The target was ribosome maturation factor RimM from Geobacillus kaustophilus.

Target sequence: MKAMERWFNVGKIVNTHGIRGEVRVISRTDFPEERYKKGNKLYIFRERDTEPIEVTVKSHRVHKSFDLLSFEGYDSINDVERFKGAMLKVPESQLGELAEGEYYFHEIIGCTVVTEGGETIGAVKEILTPGANDVWVVRREDGSEALIPYIDEVVLHVDPERKTIIIRPMEGLLE

Starting minibinder sequence: DDEEEEEAEEEEVKKFVREEFPEEYVEEMLEIFLAPFRYANRSGMSFAELMKKLRALAKIYKIKLAKQ

In silico complex, binder last:
Amino acid sequence: MKAMERWFNVGKIVNTHGIRGEVRVISRTDFPEERYKKGNKLYIFRERDTEPIEVTVKSHRVHKSFDLLSFEGYDSINDVERFKGAMLKVPESQLGELAEGEYYFHEIIGCTVVTEGGETIGAVKEILTPGANDVWVVRREDGSEALIPYIDEVVLHVDPERKTIIIRPMEGLLE
Amino acid sequence: DDEEEEEAEEEEVKKFVREEFPEEYVEEMLEIFLAPFRYANRSGMSFAELMKKLRALAKIYKIKLAKQ
């Protein structure tokens, strides 16, 4: 692995699923159908490893609260048990160019969210990618969370370099 | 039991979306509203808290759709 290559988190393997090599994944990607597509290369980062494990997606399906993935050559629970707790990542070269108004997750996660009037709300904890537009989970100081839809009516400005997002606080949004 | 309760809660979210939005937008809104439901399940957010947030989101999306 090149020392200069950047790696981007696209999910976390939280457990196995069944006995045929599926793993339960919490998605960290803005395009799960694209990233988890059959044939794509993903890289498993285990805490103690110095090198990632390259895998190729065999199947992807959604089950309740999880994305279920399986990998070519990893066909039983015995093959994937060791992946529990590992991060799934992709290299920067796989990300491709973004359309105008799109941002990588790493550019948005951790940004401070501030209202148009200057009130600090909290920081982006997670991005939900339901299809039409993303929804940002913002962790507030009191430990509560706000769901911020990434639409022009709500999100006024995103400054990745300063890690700052400006929103319009519409009724009910911050309650 | 948890699976039955989760299925009932999921159906409640779907019913909410079908009641709040015109039929032509329901499929799109289901995608948007079910993602927070799945998030709530894995994060420990209560269903009551989720529905409070979803009601606020519905108001916002109705405003957005009215401008189209």

Every structure and binding outcome here came from prediction, and none was measured.

The first candidate carried Ile32→Val in the binder's second helix, and its expected affinity was about the same as the starting design's. Isoleucine had rested against the target's loop residues Pro130 and Ala132, whereas the shorter valine met Asn133. This looked like an even trade, and Ile32 stayed.

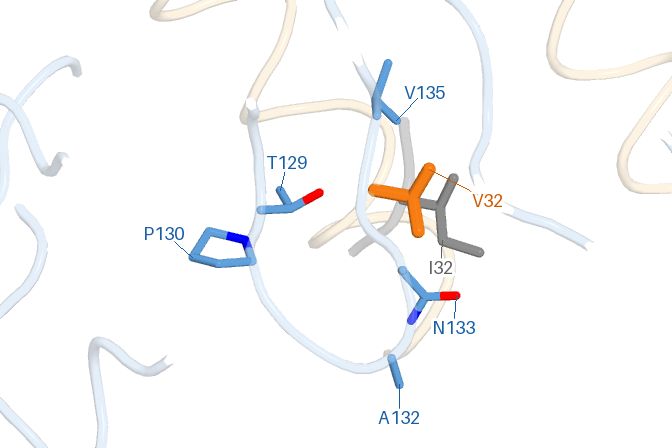
Ile32→Val, with the old side chain in gray, the new one in orange and target residues, including Pro130, Ala132 and Asn133, in blue. Dashes in these pictures mark polar contacts in a single prediction; the text follows the consensus of the predictions, so the two can differ.

Next came Glu31→Leu in the second helix together with Met45→Tyr in the following loop, a pair expected to leave affinity essentially unchanged. Leucine settled against the target's Pro130, which glutamate had only grazed, and tyrosine hydrogen-bonded to the target's Glu145. However, binder Ile32 lost Pro130 and binder Glu28 lost the target's Ala132, perhaps cancelling the gains. Neither replacement was kept.

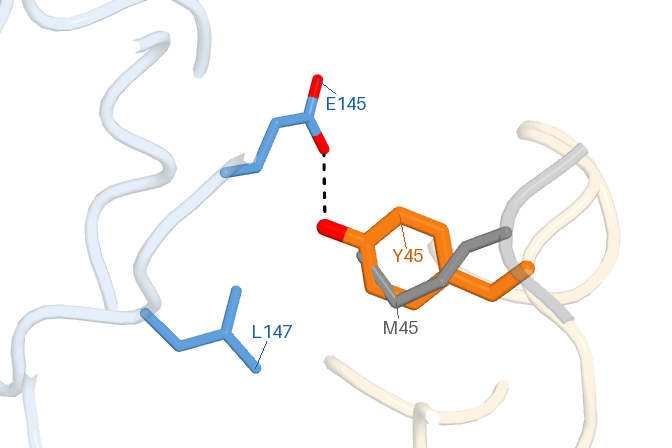
Met45→Tyr beside the target's Glu145 and Leu147.

Pro36→Ala, also in the second helix, was expected to enhance affinity. Proline had lain against the target's Leu128 and Leu147, and alanine hardly reached them, so the contacts did not explain the gain. A plausible reason lay in the backbone: proline lacks the amide hydrogen that helical hydrogen bonding uses, while alanine favors a helix. This became the best design so far.

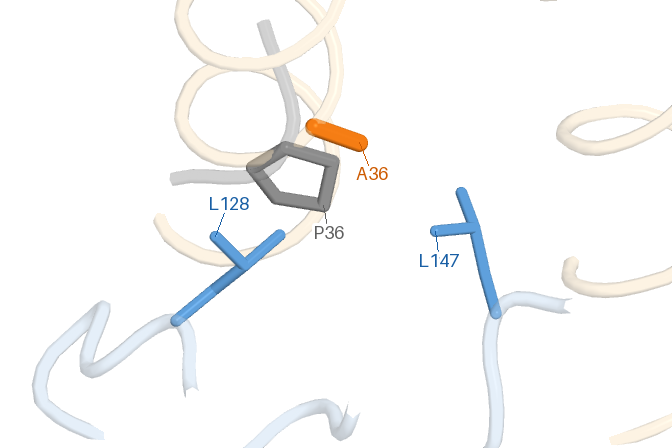
Pro36→Ala with the target's Leu128 and Leu147.

In the third helix, Tyr61→Phe enhanced the expected affinity further. Tyrosine had hydrogen-bonded to the target's Asn133 and touched Pro149 and Ile151; phenylalanine stayed against Asn133 and Pro149 without that bond, and binder Lys67 gained contact with the target's Glu153. The hydroxyl was apparently dispensable at this partly nonpolar site. Phe61 joined Ala36 in the best design so far.

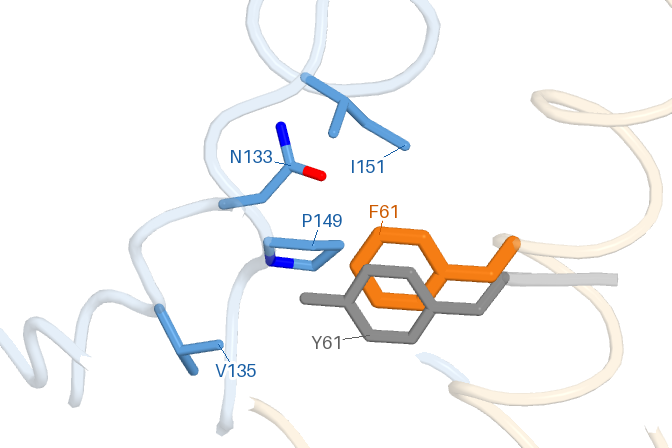
Tyr61→Phe among the target's Asn133, Val135, Pro149 and Ile151.

With Lys53→Arg in the same helix, no real change in affinity was expected. Both side chains hydrogen-bonded to the backbone of the target's Glu145 and lay along Leu147. Either long, positively charged residue seemed able to do the job, and lysine was retained.

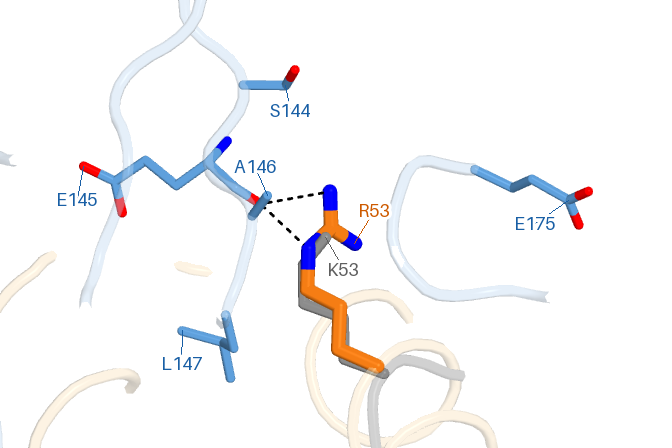
Lys53→Arg near the target's Glu145, Leu147 and Glu175.

One helical turn along, Ala56→Met was expected to reduce affinity sharply. Both residues sat against the target's Gly172, and binder Ile60 even gained contacts with the target's Pro149 and Ile151, so no lost contact explained the drop. Glycine lets a helix approach closely, and there may have been too little room for methionine. Alanine stayed.

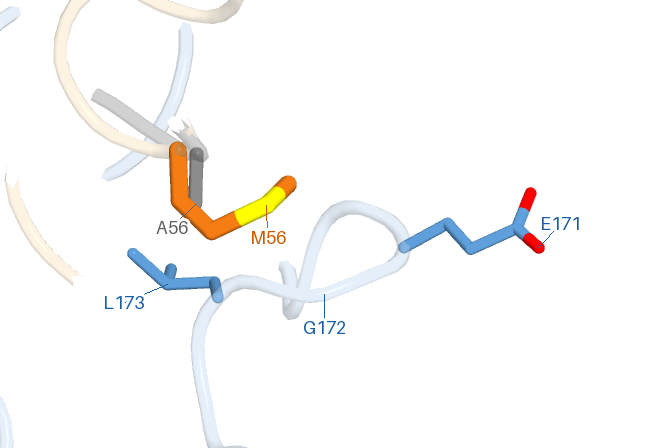
Ala56→Met facing the target's Glu171, Gly172 and Leu173.

The candidate with Arg38→Tyr, in the second helix, came out level with the best design so far in expected affinity. Arginine had only brushed the target's Ser65, and tyrosine did likewise. The ring apparently found no useful surface to cover, and it was not adopted.

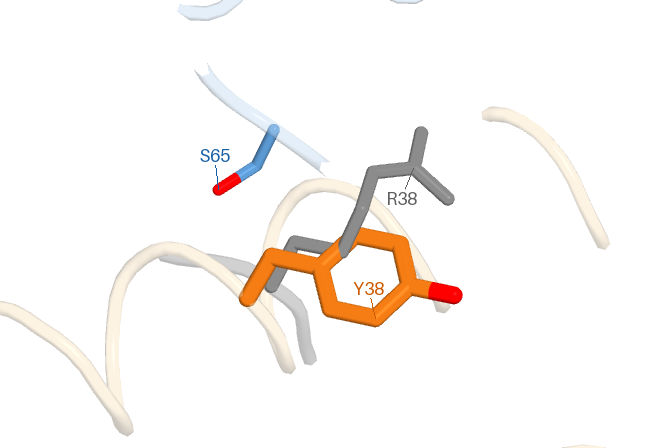
Arg38→Tyr beside the target's Ser65.

Val26→Ile and Glu31→Gln, made together in the second helix, were expected to reduce affinity. Position 26 had no lasting contact with the target in either form. Glu31 by now lay against the target's Pro130 and hydrogen-bonded to the backbone of Ala132; glutamine kept the packing but lost the bond. That loss may have mattered, although an effect of Ile26 within the binder could not be excluded. Both were discarded.

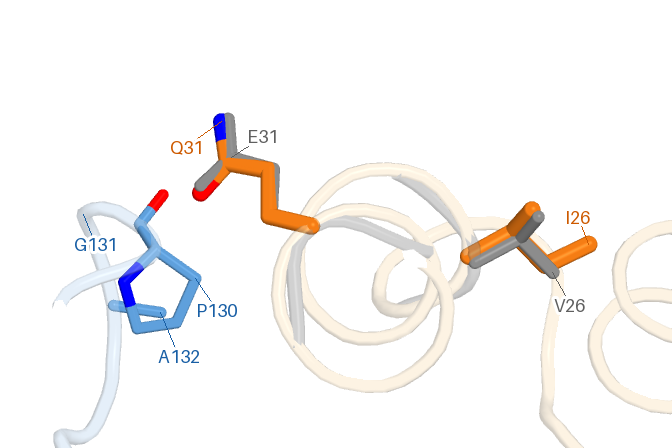
Glu31→Gln and Val26→Ile, with the target's Pro130, Gly131 and Ala132.

For Glu31→Tyr alone, a large reduction in affinity was expected. The ring left the target's Pro130 and Ala132 for its Glu33 and Thr129. Binder Glu28 and Ile32 also lost Ala132, and Ile32 lost Pro130, suggesting that accommodating the ring disturbed the helix's fit along this loop. Glutamate was retained.

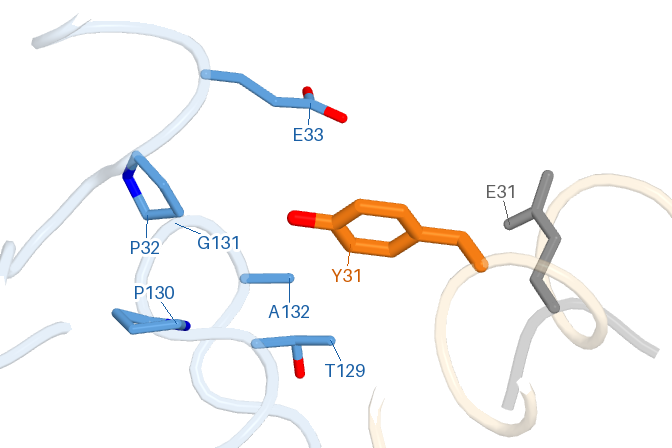
Glu31→Tyr with the target's Glu33, Thr129, Pro130 and Ala132.

Glu31→Trp was also expected to reduce affinity relative to the best design so far. Tryptophan likewise moved to the target's Glu33 and Thr129, and binder Glu28 and Ile32 lost the same loop contacts. A new salt bridge between binder Glu3 and the target's Arg24 evidently did not compensate, and the candidate was set aside.

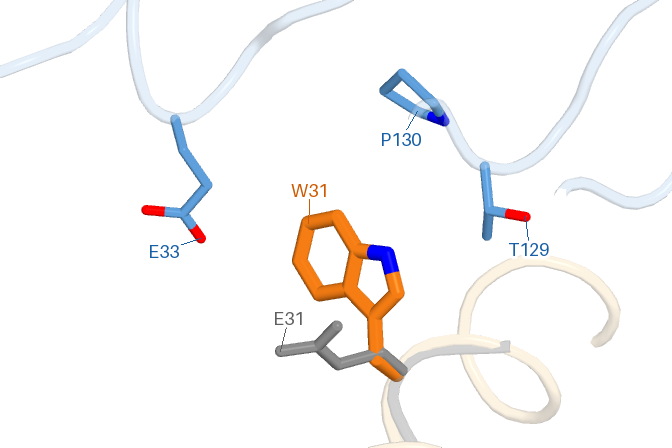
Glu31→Trp, with the old binder laid onto the new pose, near the target's Glu33, Thr129 and Pro130.

Another candidate combined Arg38→Thr with Phe61→His, and expected affinity held roughly steady. Threonine made no consistent contact with the target. Histidine kept a ring against the target's Pro149 and restored a hydrogen bond to Asn133, while binder Leu57 lost the target's Leu147. The replacements could not be judged separately, but regaining the bond brought no evident net benefit. Neither was carried forward.

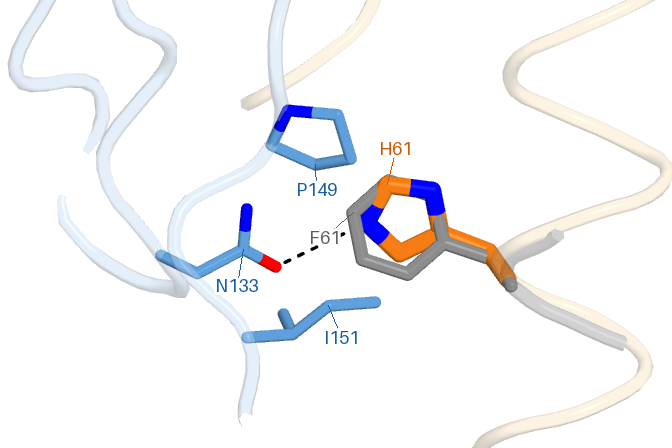
Phe61→His among the target's Asn133, Pro149 and Ile151.

Arg38→Ser on its own made little difference to expected affinity. Serine gave up arginine's glancing contact with the target's Ser65. Taken with the tyrosine and threonine candidates, this suggested that position 38 contributed little to the interface. Arginine remained.

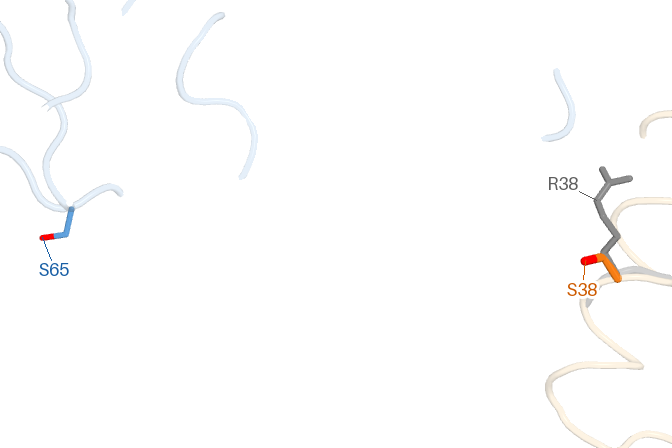
Arg38→Ser near the target's Ser65.

Toward the end of the third helix, Leu65→Phe was expected neither to enhance nor to reduce affinity appreciably. Neither side chain engaged the target consistently. Elsewhere, binder Lys52 and Lys53 formed salt bridges with the target's Glu175, while binder Phe61 lost the target's Asn133. These shifts showed no net advantage, and leucine stayed.

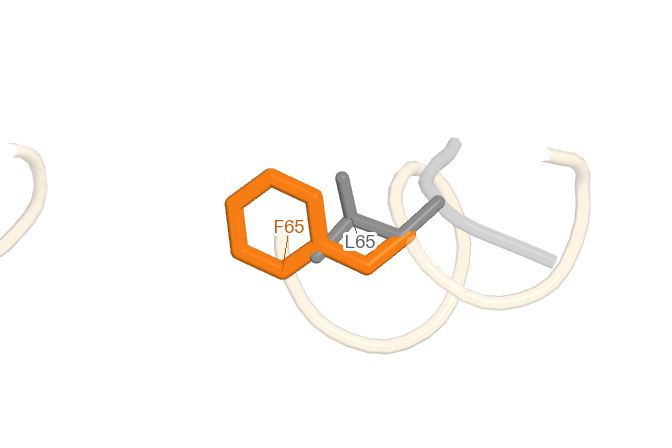
Leu65→Phe, with no target residue close enough to be drawn.

Back in the second helix, Ala35→Ser reduced the expected affinity. Serine still touched the target's Pro130, as alanine had, but binder Glu28 and Ile32 lost the target's Ala132, and binder Phe61 lost Asn133. A hydroxyl may have been poorly suited to the nonpolar proline ring, and serine also favors a helix less than alanine does. The replacement was dropped.

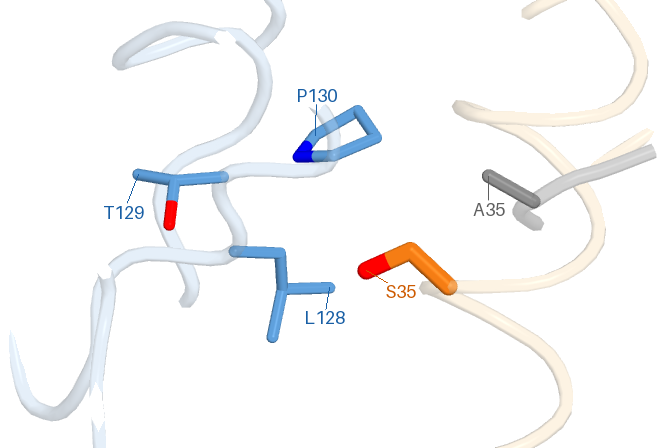
Ala35→Ser beside the target's Leu128, Thr129 and Pro130.

Tyr25→Asp in the binder's second helix and Lys64→His in its third were together expected to enhance affinity. Position 25 had no stable contact with the target before or after. Histidine preserved lysine's packing against the target's Ile151 and Glu153 and added a hydrogen bond to Glu153. That bond offered one possible explanation, but neither replacement was tried alone, so the credit belonged to the pair. Both entered the best design so far.

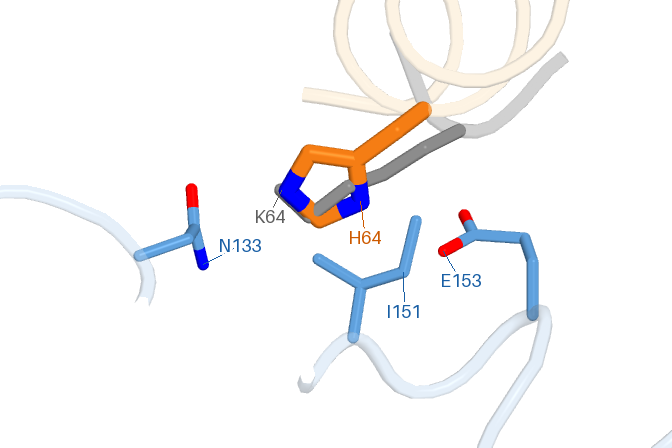
Lys64→His with the target's Asn133, Ile151 and Glu153.

Lys67→Arg, near the binder's C-terminus, left expected affinity about where it was. Arginine lay against the target's Glu153 and formed a salt bridge with it, just as lysine had. Either positive side chain seemed sufficient, and lysine was kept.

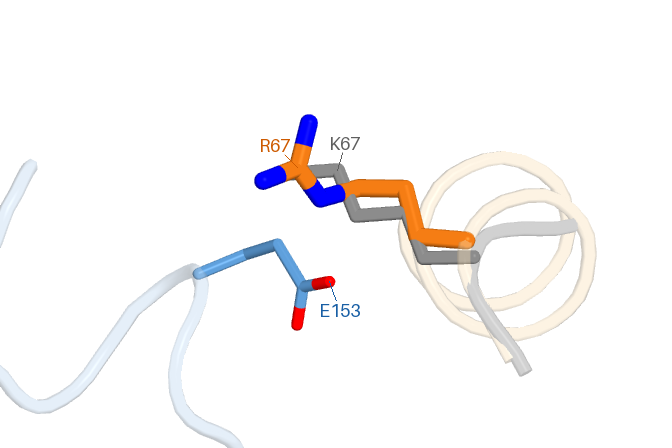
Lys67→Arg beside the target's Glu153.

The best design overall therefore carried Tyr25→Asp, Pro36→Ala, Tyr61→Phe and Lys64→His. Together these were expected to enhance affinity greatly over the starting design, and the interface was predicted with confidence.

Final sequence: DDEEEEEAEEEEVKKFVREEFPEEDVEEMLEIFLAAFRYANRSGMSFAELMKKLRALAKIFKIHLAKQ

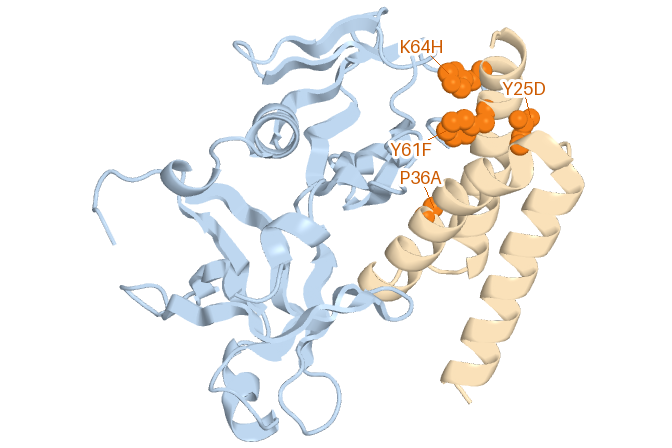
The final complex, with the target in pale blue, the binder in pale orange and the side chains that differ from the start as orange spheres.

What the predictions favored against RimM was a pair of helices with a largely nonpolar contact surface and polar interactions around it. On the binder's second helix, Glu28, Glu31 and Ile32 fitted the target loop from Pro130 to Asn133, with alanine preferred to serine at position 35 and to proline at 36. Binder Tyr39 covered the target's Leu128 and Val137 while hydrogen-bonding to Lys125 and Glu145, and binder Arg42 paired with the target's Glu126, although neither position was varied.

On the third helix, the favored pattern had a long positive side chain at 53, reaching the backbone of the target's Glu145, and a small one at 56, opposite its Gly172. The binder's nonpolar Leu57, Ile60 and Ile63, also unvaried, covered the target's Leu147, Pro149, Met170 and Leu173. Position 61 suited a ring against Pro149, with phenylalanine preferred to tyrosine. The target's Glu153 was met by a positive residue at 67 and by histidine at 64, which was favored in company with Asp25.

The predictions argued against large aromatic residues at binder position 31, methionine's bulk at 56, serine at 35, proline at 36 and the pairing of Ile26 with Gln31. They were largely indifferent to the replacements tried at 38 and 65, where the side chains made little or no contact with the target.